Client: A tryptophan on a strand near the end of bacterial gluconokinase stands out in the site my minibinder addresses.
The target sequence is: MGSRLVLMGVTGSGKTTLGQALQREAGWAFVDADDLHPEANRRKMAAGEPLTDADRIPWLHAVARQLAQWRGDGVTGSIACSALKRSYRDLLRREGGPFGLVYLHATPALSQSRVAHRQDHFMPASLVESQFAALEEPTADEHALVLEADAPLDNSVAAILTAKWRVDG
The starting binder is: DEFYYEFDPEAALDALRMAERRYRETGDPERFMRFFDVVYRLARQSDPDDPDVARLLRILRARYGELLRAWLARQ

Consultant: That is the target's Trp165. The binder lays a strand alongside it and sets two helices against the neighbouring surface. Every structure and binding effect here is a computed estimate, and none is measured. The residues being changed are always the binder's, and those they touch are the target's.

Client: Tyr5 rests on Leu145 and Trp165, while Glu6 pairs backbones with Lys164 and forms a salt bridge with Arg166. Is tyrosine 5 to leucine, with glutamate 6 to valine, likely to make the binder stickier?

Consultant: No, likely unchanged. The design has no reliable pose, so its contacts are uncertain, and the starting binder remains the baseline.

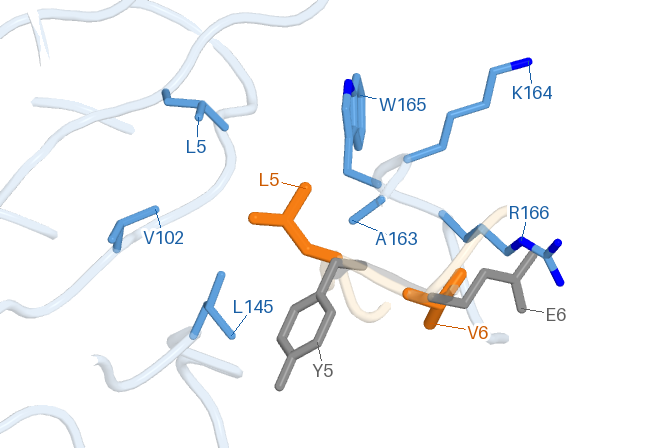
Tyrosine 5 to leucine and glutamate 6 to valine near Leu145, Trp165 and Arg166, with old side chains gray, new ones orange and target residues blue. In every panel, a dashed line is a polar contact in that particular model; the text follows the consensus of the predictions, so the two can differ.

Client: Glu2 hydrogen-bonds to His143 and Asp168, and Phe7 lies against Thr162. With glutamate 2 to asparagine and phenylalanine 7 to leucine, does the binder hold on any differently?

Consultant: Yes, it is predicted to lose hold. Its placement is uncertain, and either change could be responsible.

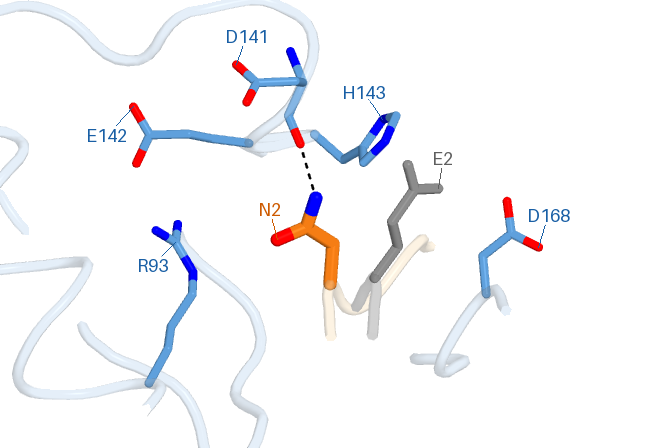
Glutamate 2 to asparagine, with Arg93, His143 and Asp168.

Client: Ala12 touches Thr162, and Arg31 forms salt bridges with Glu25 and Asp154. Does alanine 12 to serine, with arginine 31 to serine, lose or gain affinity?

Consultant: It loses predicted affinity and has no dependable pose. Removing the charge pairs might hurt, as might a hydroxyl crowded against Thr162.

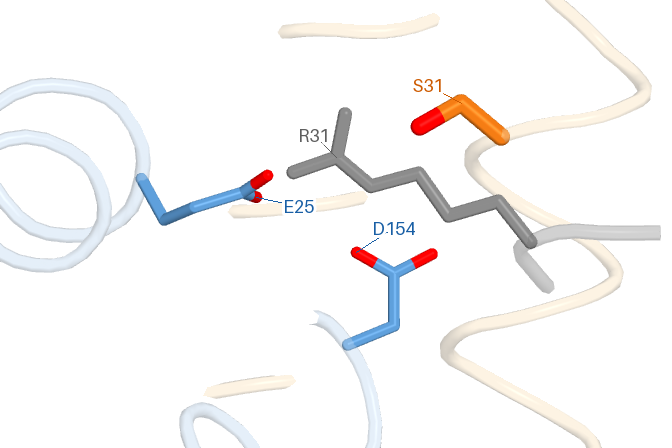
Arginine 31 to serine, with Glu25 and Asp154.

Client: Asp1 leans on Val167, and Ala12 on Thr162. Characterise aspartate 1 to glutamine with alanine 12 to glycine.

Consultant: Unchanged binding is predicted, so the baseline stays. Gln1 grazes Asp168, Gly12 hardly reaches Thr162, and the binder's Arg34 gains contact with Pro152. Neither original side chain seems essential.

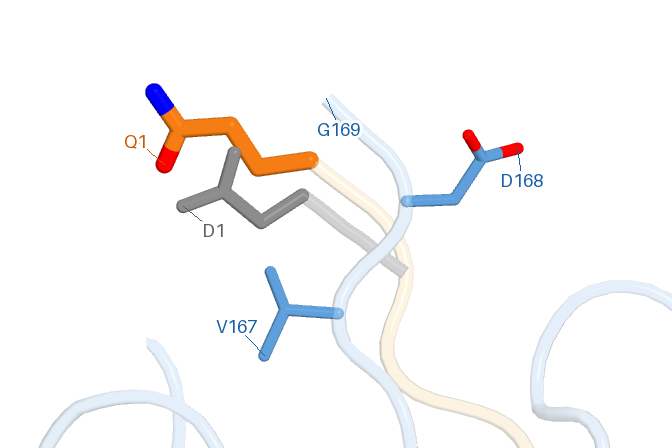
Aspartate 1 to glutamine, with Val167, Asp168 and Gly169.

Client: Phe35, on the second helix, packs against Val157 and Ala158. What verdict would you give phenylalanine 35 to arginine?

Consultant: Favourable; predicted binding goes up, and this becomes the baseline. Arg35 keeps the Ala158 contact and takes over the Glu25 salt bridge from the binder's Arg31, while the binder's Ala15 meets Leu161. Arginine probably suits this border between nonpolar and acidic surface because it has a hydrocarbon stem and a positive tip.

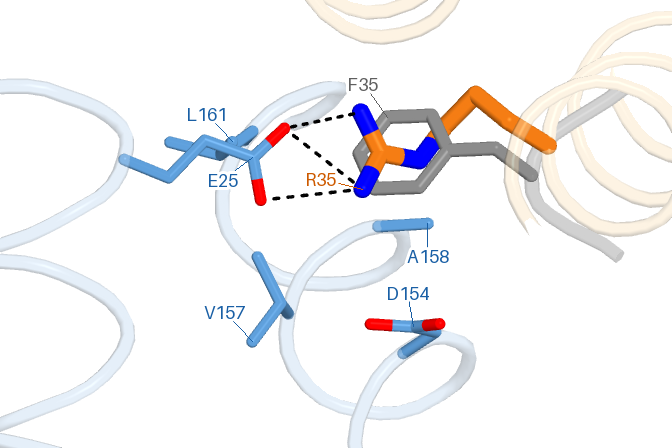
Phenylalanine 35 to arginine, with Glu25, Val157, Ala158 and Leu161.

Client: Arg31 now pairs only with Asp154. Is arginine 31 to serine, alone, likely to make the binder stickier?

Consultant: No, likely unchanged, and the baseline keeps arginine. Ser31 hydrogen-bonds to Asp154, which may be compensation enough. That casts suspicion on Ser12 in the earlier pair, although Arg35 was absent then.

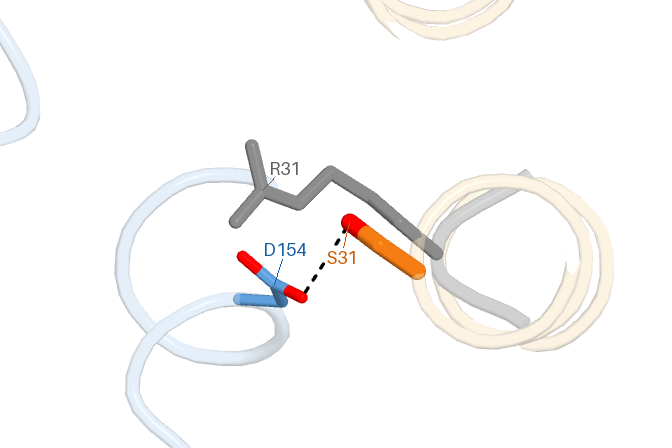
Arginine 31 to serine, with Asp154.

Client: Asp8 makes a backbone hydrogen bond to Thr162 and touches Lys164, and Ala12 also meets Thr162. With aspartate 8 to leucine and alanine 12 to serine, does the hold differ?

Consultant: Yes, the predicted hold is far weaker, with no trustworthy pose. Aspartate often stabilises the start of a helix, which leucine cannot do in the same way, but the serine may share the blame.

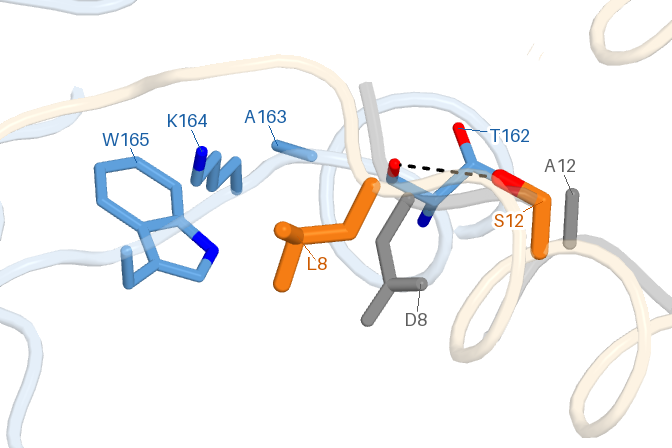
Aspartate 8 to leucine and alanine 12 to serine, with Thr162 and Lys164.

Client: Ala11 also sits against Thr162. Does alanine 11 to methionine lose or gain affinity?

Consultant: Neither gain nor loss is predicted, so alanine stays. Met11 still touches Thr162, suggesting room for a longer side chain.

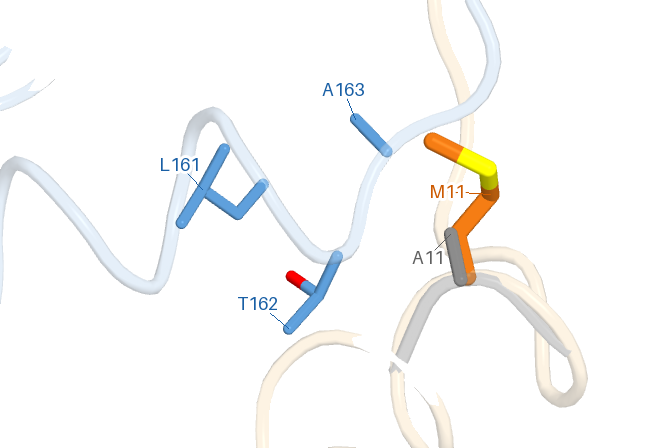
Alanine 11 to methionine, with Leu161, Thr162 and Ala163.

Client: Phe7 covers Thr162 from the binder's strand. Characterise phenylalanine 7 to threonine.

Consultant: Severely impaired binding is predicted, and the pose is unreliable. This change stands alone, so the position matters. The ring probably both shields Thr162 and supports the binder's strand against its helices, and a small polar residue would do neither well.

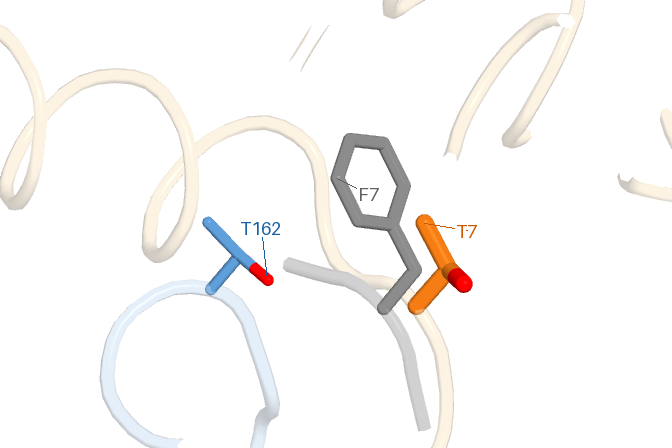
Phenylalanine 7 to threonine, with Thr162.

Client: Leu42 only brushes Thr162. What is your verdict on leucine 42 to glutamate?

Consultant: Unfavourable; predicted binding goes down, without a well-defined pose. So faint a contact explains little. Possibly the charge disturbs nonpolar packing around that threonine or within the binder.

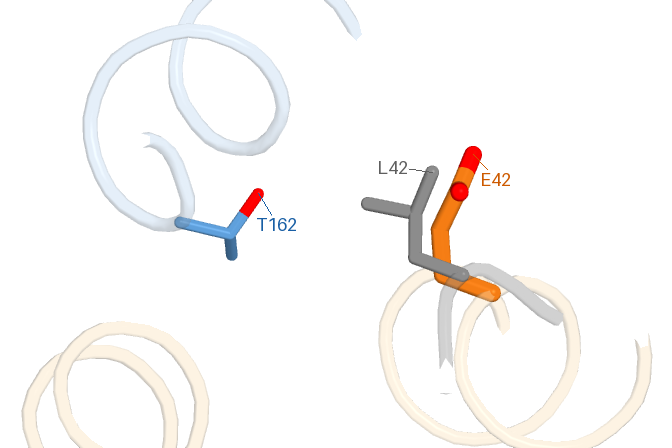
Leucine 42 to glutamate, with Thr162.

Client: Asp1 now just skims Asp168, and Ala12 still rests on Thr162. Is aspartate 1 to glutamate, with alanine 12 to valine, likely to be stickier?

Consultant: No, likely much less sticky, and its placement is doubtful. I suspect crowding at position 12, since designs with serine or valine there fare worse while the one with glycine holds level. None isolates that position, however.

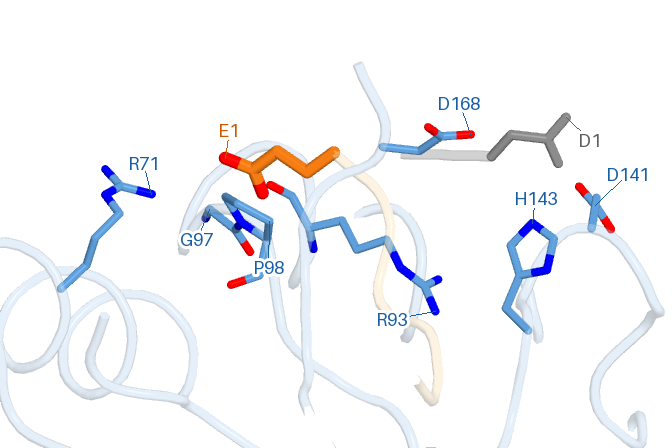
Aspartate 1 to glutamate, the variant laid onto the earlier design's pose, with Arg93, His143 and Asp168.

Client: Tyr5 lies on Leu145 and Trp165, and Ala11 on Thr162. With tyrosine 5 to glutamate and alanine 11 to arginine, does the hold differ?

Consultant: Yes, it is expected to lose hold. Arg11 keeps Thr162, but Glu5 turns to Lys164 and forms a salt bridge with Arg166. The strand appears to slip, pulling the binder's Phe3 off Pro98 and Phe99. The new charge pair probably cannot repay the lost nonpolar packing.

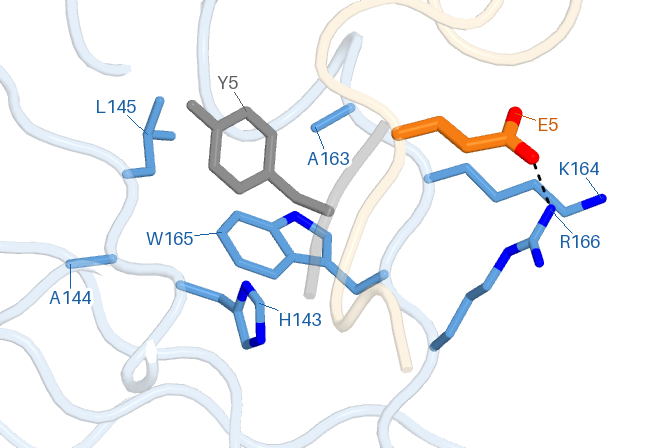
Tyrosine 5 to glutamate, with Leu145, Lys164, Trp165 and Arg166.

Client: Phe3 nestles among Pro98, Phe99, Gly100, Trp165, Arg166 and Val167, and Phe7 covers Thr162. Does phenylalanine 3 to isoleucine, with phenylalanine 7 to threonine, lose or gain affinity?

Consultant: It loses a great deal of predicted affinity, and no pose is convincing. Thr7 alone is already very damaging, so this says little about isoleucine.

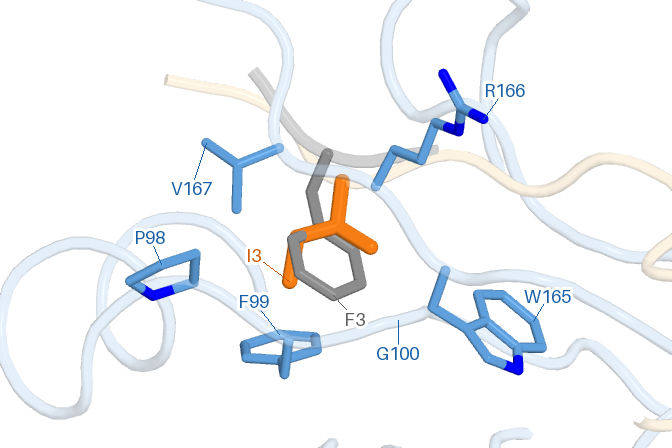
Phenylalanine 3 to isoleucine, with Pro98, Phe99, Trp165 and Val167.

Client: Arg22 reaches Arg24 and Glu25 in the starting design but has no steady partner in the baseline. Characterise arginine 22 to histidine.

Consultant: Greatly improved binding is predicted, making this the baseline. His22 has no steady partner either, and the only addition is the binder's Tyr5 touching Ala163. The contacts do not explain a gain this large.

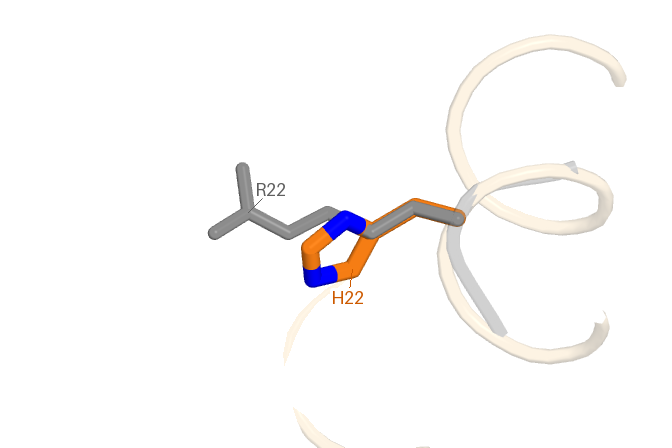
Arginine 22 to histidine, with no target residue close enough to draw.

Client: Phe3 fills the patch around Pro98, Phe99 and Trp165, while Tyr5 touches Leu145, Ala163 and Trp165. What verdict would you give phenylalanine 3 to proline with tyrosine 5 to proline?

Consultant: Favourable; predicted binding goes up, and both enter the baseline. Pro3 retains Pro98, Phe99, Trp165 and Val167, and Pro5 meets His143, Leu145 and Trp165. The binder's Glu2 trades packing on His143 for a salt bridge with Arg93. The prolines may stiffen the extended chain while keeping it nonpolar, though neither can be credited separately.

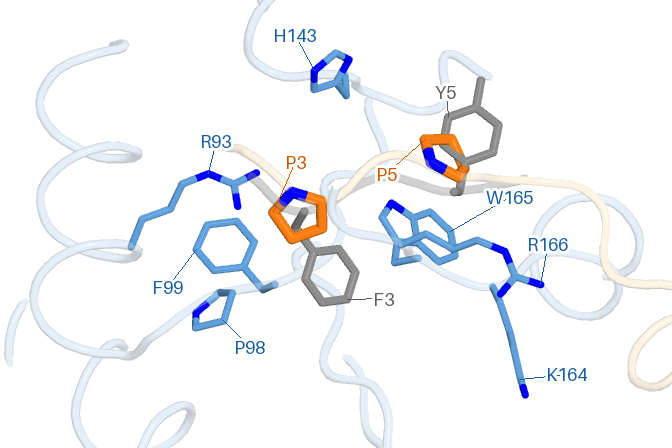
Phenylalanine 3 to proline and tyrosine 5 to proline, with Pro98, Phe99, His143 and Trp165.

Client: Ala11 contacts Thr162, and Met33 has no steady target contact. Is alanine 11 to leucine, with methionine 33 to arginine, likely to be stickier?

Consultant: Yes, likely stickier, and both join the baseline. Leu11 spans Thr162 and Lys164, while Arg33 finds no lasting partner. The extra packing may help, but methionine at 11 was neutral, and Arg33 could act indirectly.

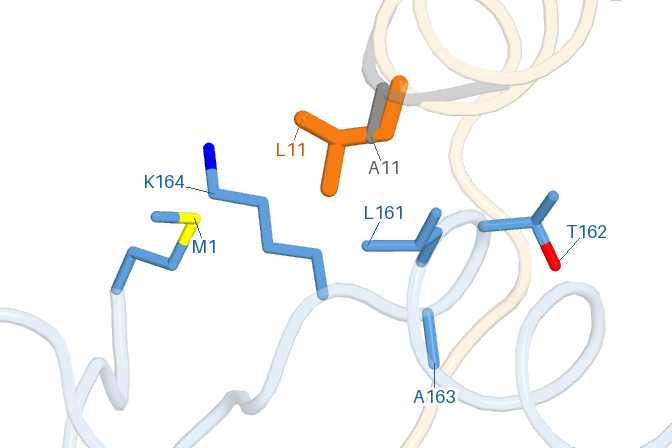
Alanine 11 to leucine, with Thr162 and Lys164.

Client: Pro3 sits against Pro98, Phe99, Trp165 and Val167, and Val38 against Asn155 and Ala158. With proline 3 to asparagine and valine 38 to leucine, does the hold differ?

Consultant: Yes, it is predicted to lose hold badly. Asn3 leaves the target, and Leu38 keeps only Ala158. The binder also loses Glu2's salt bridge with Arg93 and Tyr4's backbone bond to Arg166. A polar residue on that nonpolar patch probably lets the strand peel away, though the leucine may contribute.

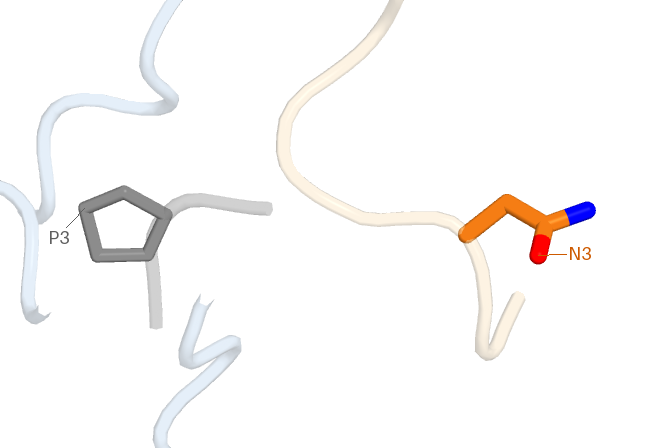
Proline 3 to asparagine, the old binder laid onto the new pose, with no target residue close enough to draw.

Client: Which design comes out best overall?

Consultant: The one carrying Pro3, Pro5, Leu11, His22, Arg33 and Arg35. It is predicted to bind far better than the start, with a confidently modelled interface.
Its sequence is: DEPYPEFDPELALDALRMAERHYRETGDPERFRRRFDVVYRLARQSDPDDPDVARLLRILRARYGELLRAWLARQ

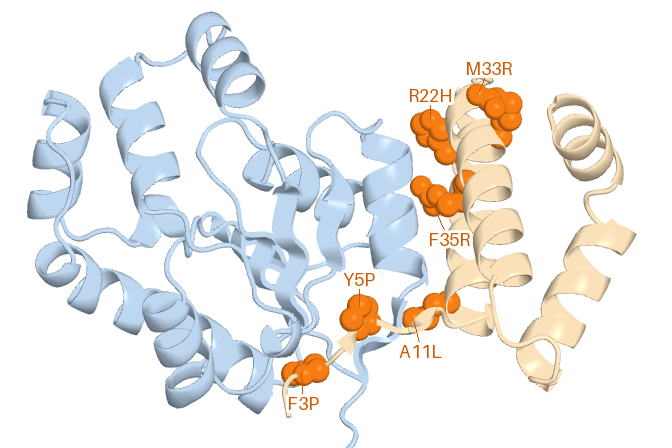
The whole final complex, target pale blue and binder pale orange, with side chains that differ from the start as orange spheres.

Client: So what does this target want from a binder?

Consultant: The predictions favour a strand whose positions 4, 6 and 8 pair backbones with the target's Arg166, Lys164 and Thr162. Nonpolar residues at binder positions 3 and 5 flank the target's Trp165, and prolines serve well together. Around the target's Thr162, they favour phenylalanine at 7, leucine at 42 and probably a very small residue at 12, while 11 accepts more bulk.

At the rim, the best design offers acids at 2, 6 and 8 to the target's Arg93 and Arg166, and arginine at 35 to its Glu25. Histidine at 22 is favoured for reasons that remain unclear. The predictions argue against threonine at 7 and glutamate at 42 and, less certainly because those changes come in pairs, against polar residues at 3 or 5 and anything larger than alanine at 12.